The surface covered by the binder was a patch of helices, strand and loop, where tyrosines and aliphatic side chains lay among lysines and exposed backbone. It belonged to a DNA polymerase beta domain protein region from Fusobacteriaceae, and the binder was a helical minibinder of 78 residues.

Target sequence: MTLETFKNILIAENIFEKYKIDKIGIFGSTARGEDGKDIDVLVEDTDYKKWINLKKEFEEKTNISLDIMIEKYANPIVLMRAKKEIVYVTKYS

Starting binder: QKLSKKEKKRKKLLKKKIKNFLKLAKRIQKQQKSGKKVSEEDLETLASQFNSIIQNEDLSDKQFEKLKEIYQKILQNQ

This is the structural model for those sequences.
Amino acid sequence: MTLETFKNILIAENIFEKYKIDKIGIFGSTARGEDGKDIDVLVEDTDYKKWINLKKEFEEKTNISLDIMIEKYANPIVLMRAKKEIVYVTKYS
Amino acid sequence: QKLSKKEKKRKKLLKKKIKNFLKLAKRIQKQQKSGKKVSEEDLETLASQFNSIIQNEDLSDKQFEKLKEIYQKILQNQ
Repeated sequence: MTLETFKNILIAENIFEKYKIDKIGIFGSTARGEDGKDIDVLVEDTDYKKWINLKKEFEEKTNISLDIMIEKYANPIVLMRAKKEIVYVTKYS
Repeated sequence: QKLSKKEKKRKKLLKKKIKNFLKLAKRIQKQQKSGKKVSEEDLETLASQFNSIIQNEDLSDKQFEKLKEIYQKILQNQ
């Protein structure tokens, strides 16, 4: 799944409103323009149950693996590497 | 009353992930208490294990809070 397709699905399924998300950071192969079976995302809200529900809904609907990293709980080195390639998506962009 | 085969497999996998996380965390905490430097590889593995665990729908609030407290203590002591 490409970054553009991922964003279009988030908007079509009203994910930003449903889960009260201001922005989602995309990193890894999807952020580098690859079309794969895995999407790596960075999120800020520490409510882990919110992200479990999002992961389940997205994976059931798309059969694409969604790997969610919560910024506050991330390893600082992994977070630094992710932020070098991160692409933020919002409802409007 | 019986859990499905998928539910049993999922719960067993989560228990294994938690066991592995706690084993590594205990080793790291012993290193920190003795003033030894913890390897970056071990810290990256622990973070990966924690991130994997908290994405499991079978994780309880009690389990989450316990693992979070351990993980954050390790990060504070680095």

All structures and binding changes here came from computer predictions of the interface, not from measurement.

At the start, the binder's second helix ran past target Ile77, Asn75, Tyr73 and Ile68. The following loop reached target Lys56 and Tyr48, and the third helix met target Tyr48, Lys49 and Tyr73. Each trial made one or more swaps in the working design, meaning the best binder so far, and was judged against it.

Trial 1, Asn51→Val, was predicted to weaken binding. In the binder's second helix, Asn51 had hydrogen-bonded to the backbone of target Ile68. The variant could not be placed reliably, but valine's side chain cannot make that bond and is poorly suited to helices, either of which may have mattered.

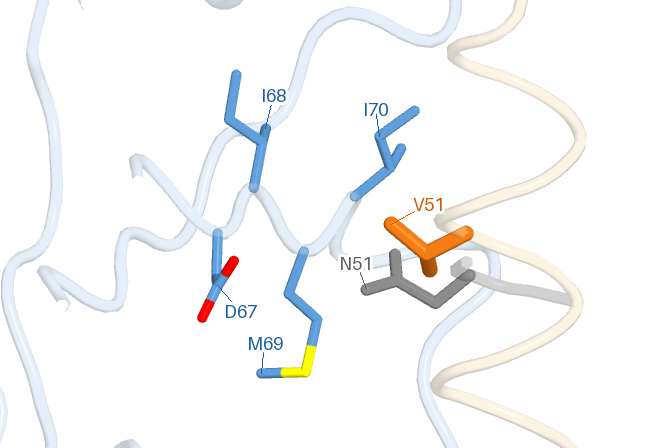
Asn51→Val, with the old side chain in gray, the new one in orange and target Asp67, Ile68, Met69 and Ile70 in blue. Only one of the repeated predictions is pictured each time, with dashes for its possible hydrogen bonds; the text follows the consensus of the predictions, so the two can differ.

Trial 2 combined Glu44→Gln, Ile54→Met and Asp61→Phe, and the modelled interaction got weaker. Binder Glu44 and Ile54 had only grazed the target, whereas Asp61 had made a hydrogen bond to target Tyr48 and a salt bridge to Lys49. Phenylalanine's side chain can form neither, though without a dependable structure or separate swaps the cause stayed open.

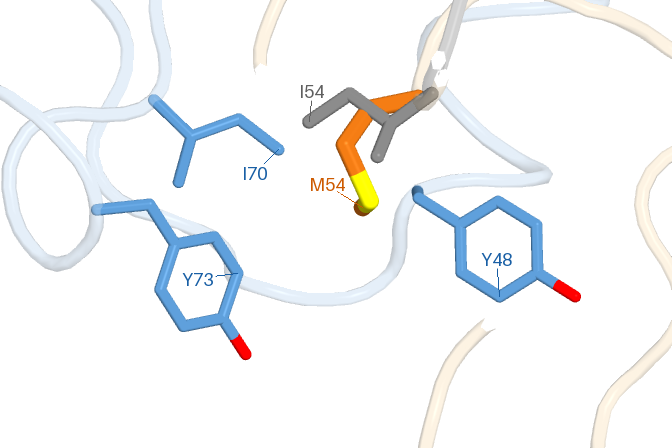
Ile54→Met beside target Tyr48, Ile70 and Tyr73.

In trial 3, Lys2→His left predicted binding about the same and was not kept. Neither side chain, near the binder's amino terminus, made lasting contact with the target.

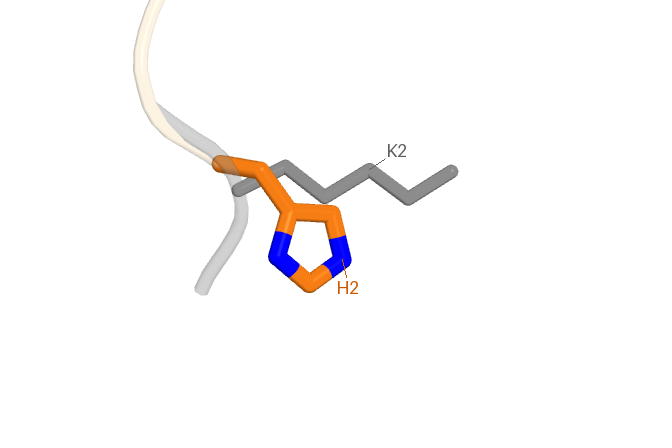
Lys2→His, with no target residue close enough to draw.

Trial 4 made Ser60→Ala, Asp61→Leu and Phe64→Ala together, and predicted binding was much weaker. Binder Ser60 had only brushed target Tyr48, but Asp61 had bonded to it and to Lys49, while binder Phe64 had rested against target Tyr48 and Tyr73. No trustworthy arrangement emerged, perhaps because polar anchoring and aromatic packing were removed at once.

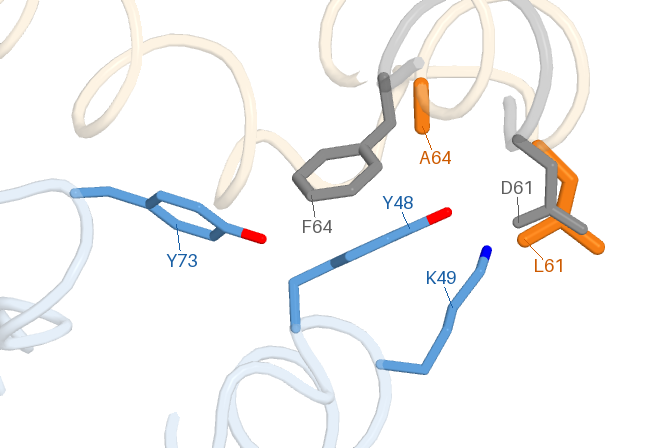
Asp61→Leu and Phe64→Ala near target Tyr48, Lys49 and Tyr73.

With Ala47→Ser, Gln55→Ala and Ser60→Pro in trial 5, the modelled interaction got far weaker. Binder Ala47 had sat against target Asn75, and binder Gln55 had touched target Lys55 and Ile68 while hydrogen-bonding to Asp67 and the Ile68 backbone. Alanine lacks that reach, and proline may have strained the loop, but the variant's placement was uncertain and the effects inseparable.

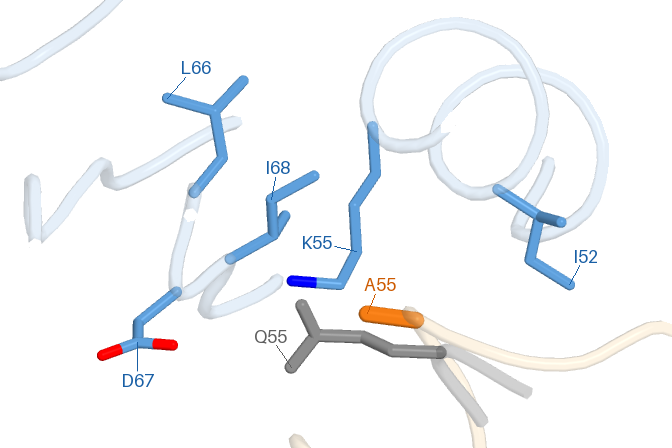
Gln55→Ala among target Ile52, Lys55, Leu66, Asp67 and Ile68.

Trial 6, Asn51→Gln, was predicted to strengthen binding greatly. Where asparagine had bonded to the backbone of target Ile68, glutamine bonded to the backbone of Ile70 and Tyr73 and lay against Met69 and Tyr73. Its extra methylene probably let the amide reach further while adding packing surface. The gain came although binder Gln55 lost target Lys55 and Asp67, and binder Leu59 left target Tyr48. This variant became the working design.

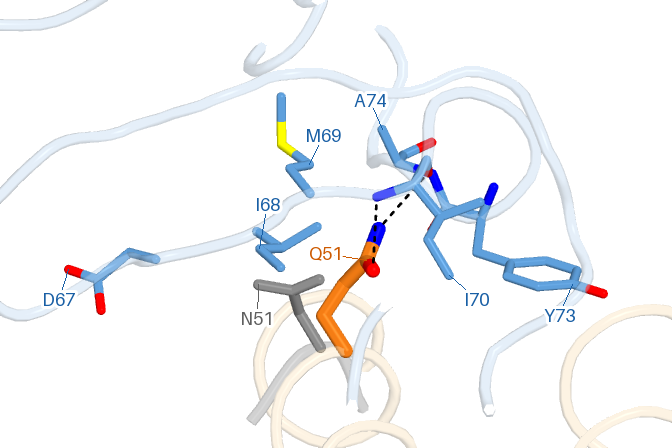
Asn51→Gln alongside target Ile68, Met69, Ile70 and Tyr73.

Asp58→Glu, in trial 7, made little difference to predicted binding. In the binder's loop, aspartate had lacked a steady partner, and the longer glutamate formed a salt bridge with target Lys49. Among other shifts, however, binder Glu57 lost its bridge to target Lys56 and binder Asp61 its bond to target Tyr48. Gains and losses seemingly cancelled, and the swap was dropped.

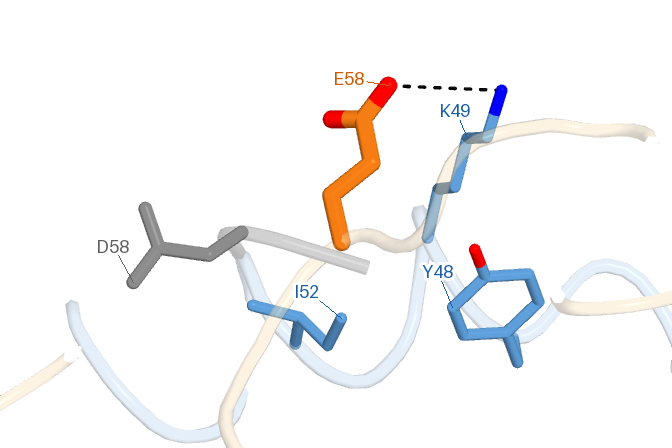
Asp58→Glu near target Tyr48, Lys49 and Ile52, with the old binder laid onto the new pose.

Trial 8 introduced Leu75→Lys, and predicted binding was far weaker. The third-helix leucine had made no steady target contact, while lysine hydrogen-bonded to the backbone of target Lys72 and Ala74. Other contacts appeared too, but binder Gln51 lost its hold on target Tyr73, and binder Ala47 left target Asn75. The new bonds may have come at the price of a poorer overall fit.

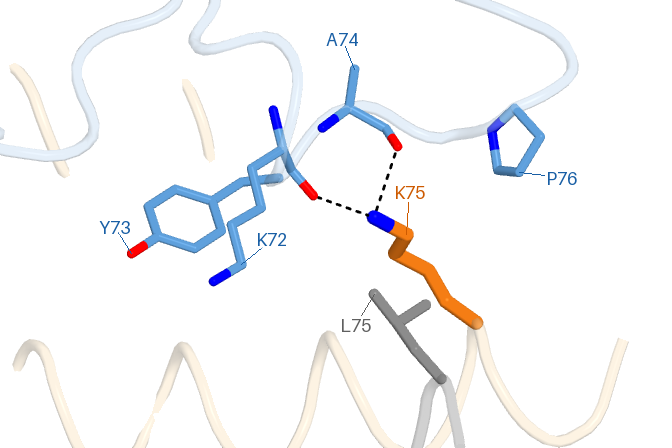
Leu75→Lys beside target Lys72, Tyr73, Ala74 and Pro76.

Trial 9 combined Lys37→Glu, Glu40→Gln and Lys68→Glu, and the modelled interaction got stronger. Binder position 37 stayed out of steady contact, and Gln40 kept glutamate's hydrogen bond to target Asn75 and its packing against Ile77. Binder Glu68 still leaned on target Tyr73 but added a hydrogen bond to it and a salt bridge to Lys72, while binder Gln51 lost its bond to the Tyr73 backbone. Better charge matching is a plausible reason, though no swap was tested alone. All three were carried forward.

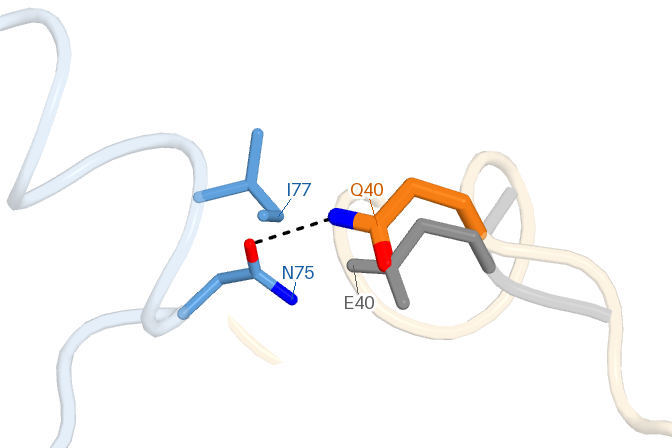
Glu40→Gln next to target Asn75 and Ile77.

In trial 10, Glu7→Gln was predicted to weaken binding. This position in the binder's first helix had no stable target contact before or after, so the contacts did not explain the result.

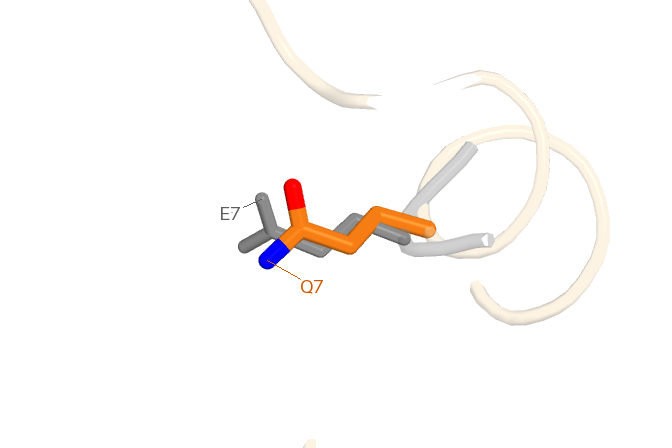
Glu7→Gln, with no target residue within drawing range.

After Gln40→Met in trial 11, predicted binding was much weaker. Methionine kept the packing against target Ile77 but gave up the hydrogen bond to Asn75. Binder Glu44 also slipped off target Asn75, and binder Gln51 stopped packing against target Ile70 and Tyr73. Since glutamate and glutamine had both made the bond, a polar tip here probably helped seat the second helix.

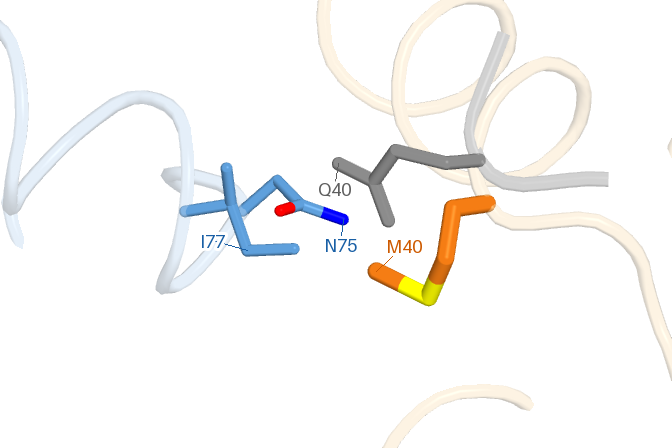
Gln40→Met next to target Asn75 and Ile77.

Trial 12 made the reverse swap Gln51→Asn, and the modelled interaction got weaker. Asparagine hydrogen-bonded to the backbone of target Ile68 and Ile70 but lacked glutamine's packing against Met69, Ile70 and Tyr73. Together with trial 6, this suggested that backbone bonding alone was worth less than bonding combined with close packing.

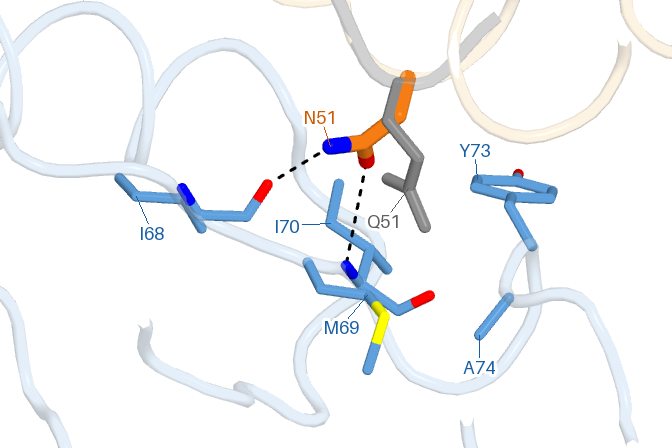
Gln51→Asn alongside target Ile68, Met69, Ile70 and Tyr73.

Asp61→Trp, in trial 13, was predicted to weaken binding. At the start of the third helix, tryptophan spread over target Asp47, Tyr48 and Lys49 and bonded to Tyr48 through its own backbone. Aspartate's salt bridge to target Lys49 was gone, as was the bond from binder Gln40 to target Asn75. Added bulk apparently could not replace a well-placed charge.

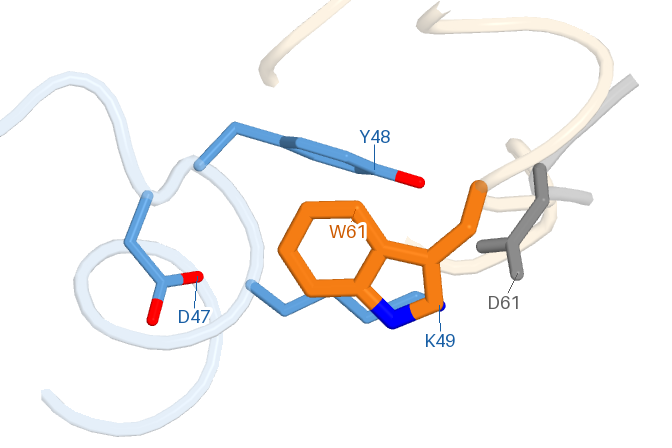
Asp61→Trp beside target Asp47, Tyr48 and Lys49.

With Asn56→Met in trial 14, the modelled interaction got much weaker. Both side chains at this loop position only skimmed target Ile52, so local contacts explained little. Further off, binder Gln40, Glu44 and Gln51 lost contacts with target Asn75, Val78 and Ile70, respectively. Asparagine tolerates backbone angles that most residues avoid, so it may have been shaping the turn.

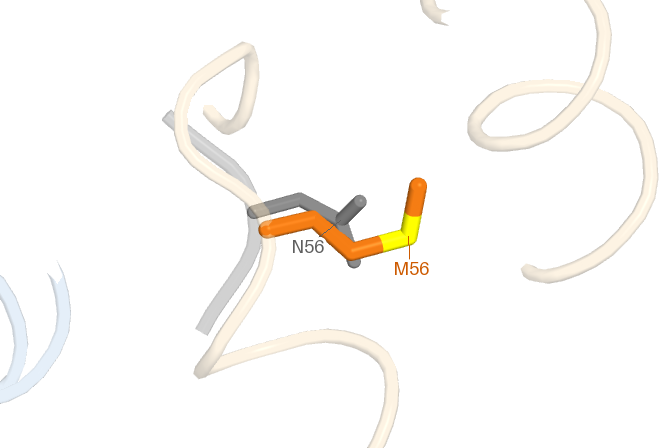
Asn56→Met, with no target residue near enough to be shown.

Trial 15 brought together Gln51→Val, Glu57→Leu and Phe64→Tyr, and predicted binding was far weaker. The swaps removed the amide bonded to target Ile70 and the charge paired with target Lys56, and added a hydroxyl to the ring touching target Tyr48. The complex could not be modelled with confidence, and no single swap could be blamed, although valine at 51 had also fared poorly alone.

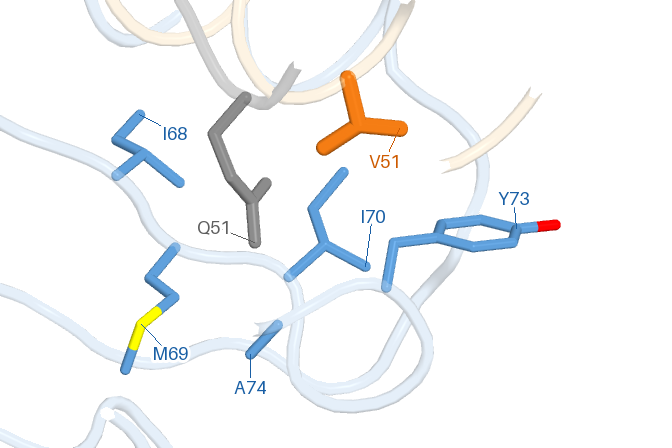
Gln51→Val alongside target Ile68, Met69, Ile70 and Tyr73.

Trial 16, Ile54→Lys, was predicted to weaken binding sharply. In the working design, this second-helix isoleucine nestled among target Tyr48, Ile70 and Tyr73. The variant found no convincing position on the target, probably because burying a charge among those largely nonpolar side chains is costly.

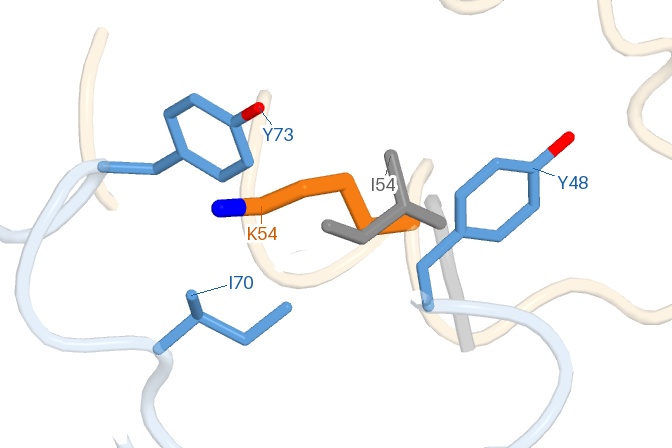
Ile54→Lys among target Tyr48, Ile70 and Tyr73.

In trial 17, Gln72→Met was predicted to strengthen binding. Glutamine, in the third helix, had made only glancing contact with target Lys72 and Tyr73, whereas methionine settled against Tyr73. A flexible, sulfur-containing side chain suits an aromatic ring, which likely accounted for the gain. The swap joined the working design.

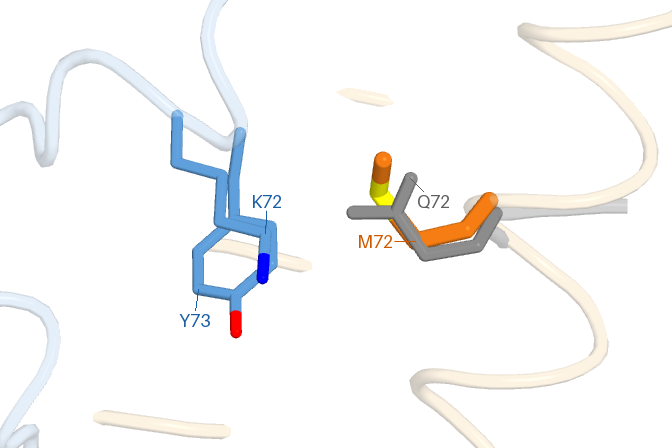
Gln72→Met beside target Lys72 and Tyr73.

Lys5→Pro, in trial 18, left the modelled interaction essentially unchanged and was not adopted. Neither residue engaged the target, although binder Gln55 stopped packing against target Ile68. Proline is often tolerated at the start of a helix, as it may have been here.

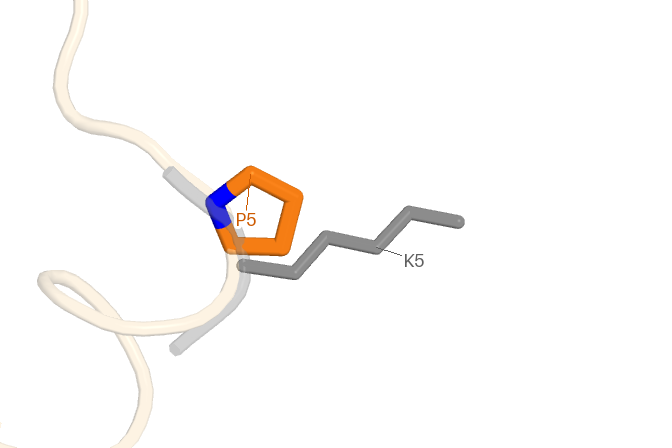
Lys5→Pro, with no target residue close enough to appear.

Trial 19 made Lys62→Glu, and predicted binding stayed about level. This third-helix position had no steady target partner with either charge, and the lysine was retained.

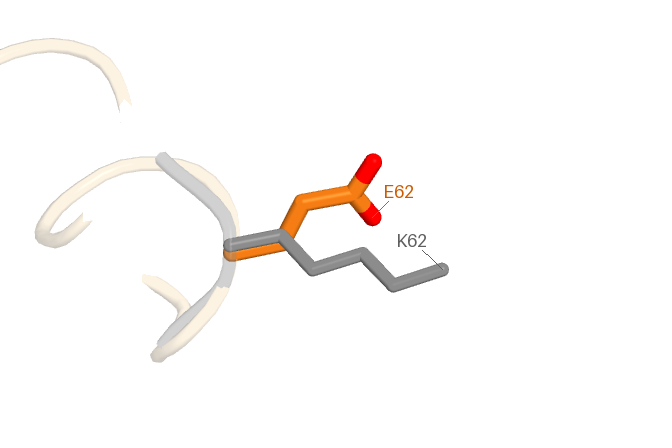
Lys62→Glu, with no target residue near enough to draw.

The best design overall came from trial 17 and carried Lys37→Glu, Glu40→Gln, Asn51→Gln, Lys68→Glu and Gln72→Met. Its interface was modelled with confidence, and its predicted binding was far stronger than that of the starting binder.

Final binder: QKLSKKEKKRKKLLKKKIKNFLKLAKRIQKQQKSGKEVSQEDLETLASQFQSIIQNEDLSDKQFEKLEEIYMKILQNQ

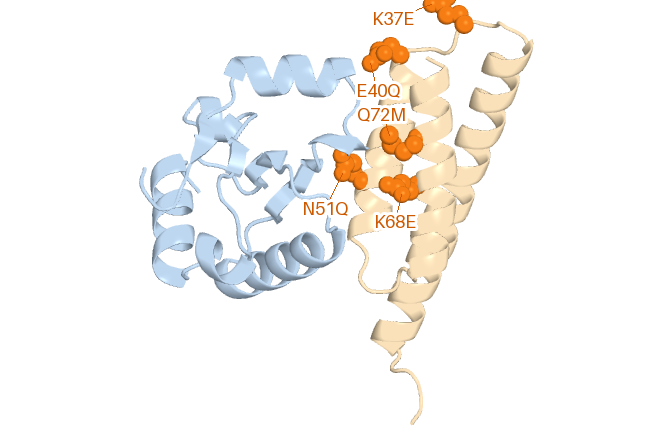
The whole final complex, with the target in pale blue, the binder in pale orange and the side chains that differ from the start as orange spheres.

The predictions favored a binder whose second and third helices covered target Tyr48, Ile70 and Tyr73 with nonpolar and aromatic side chains. Binder Ile54 sat in the middle, with Phe64 on target Tyr48 and binder Phe50, Tyr71 and Met72 around target Tyr73. At binder position 51 they preferred glutamine, long enough both to pack and to bond to the target's strand backbone, which binder Gln55 also engaged.

Around that center, they favored a hydrogen-bonding side chain at binder position 40, facing target Asn75. In the best design, acidic residues met the target's positive charges: binder Glu44, Glu57, Asp61 and Glu68 paired with target Arg81, Lys56, Lys49 and Lys72, respectively. Adding acid at binder position 62, or lengthening it at 58, brought no predicted benefit.

The predictions argued against lysine at binder positions 54 and 75, a shorter side chain at 51, and large hydrophobic replacements at 40, 56 and 61. They also favored keeping binder Glu7, for reasons the contacts did not reveal. A new contact seemed to help only when the rest of the interface stayed largely in place.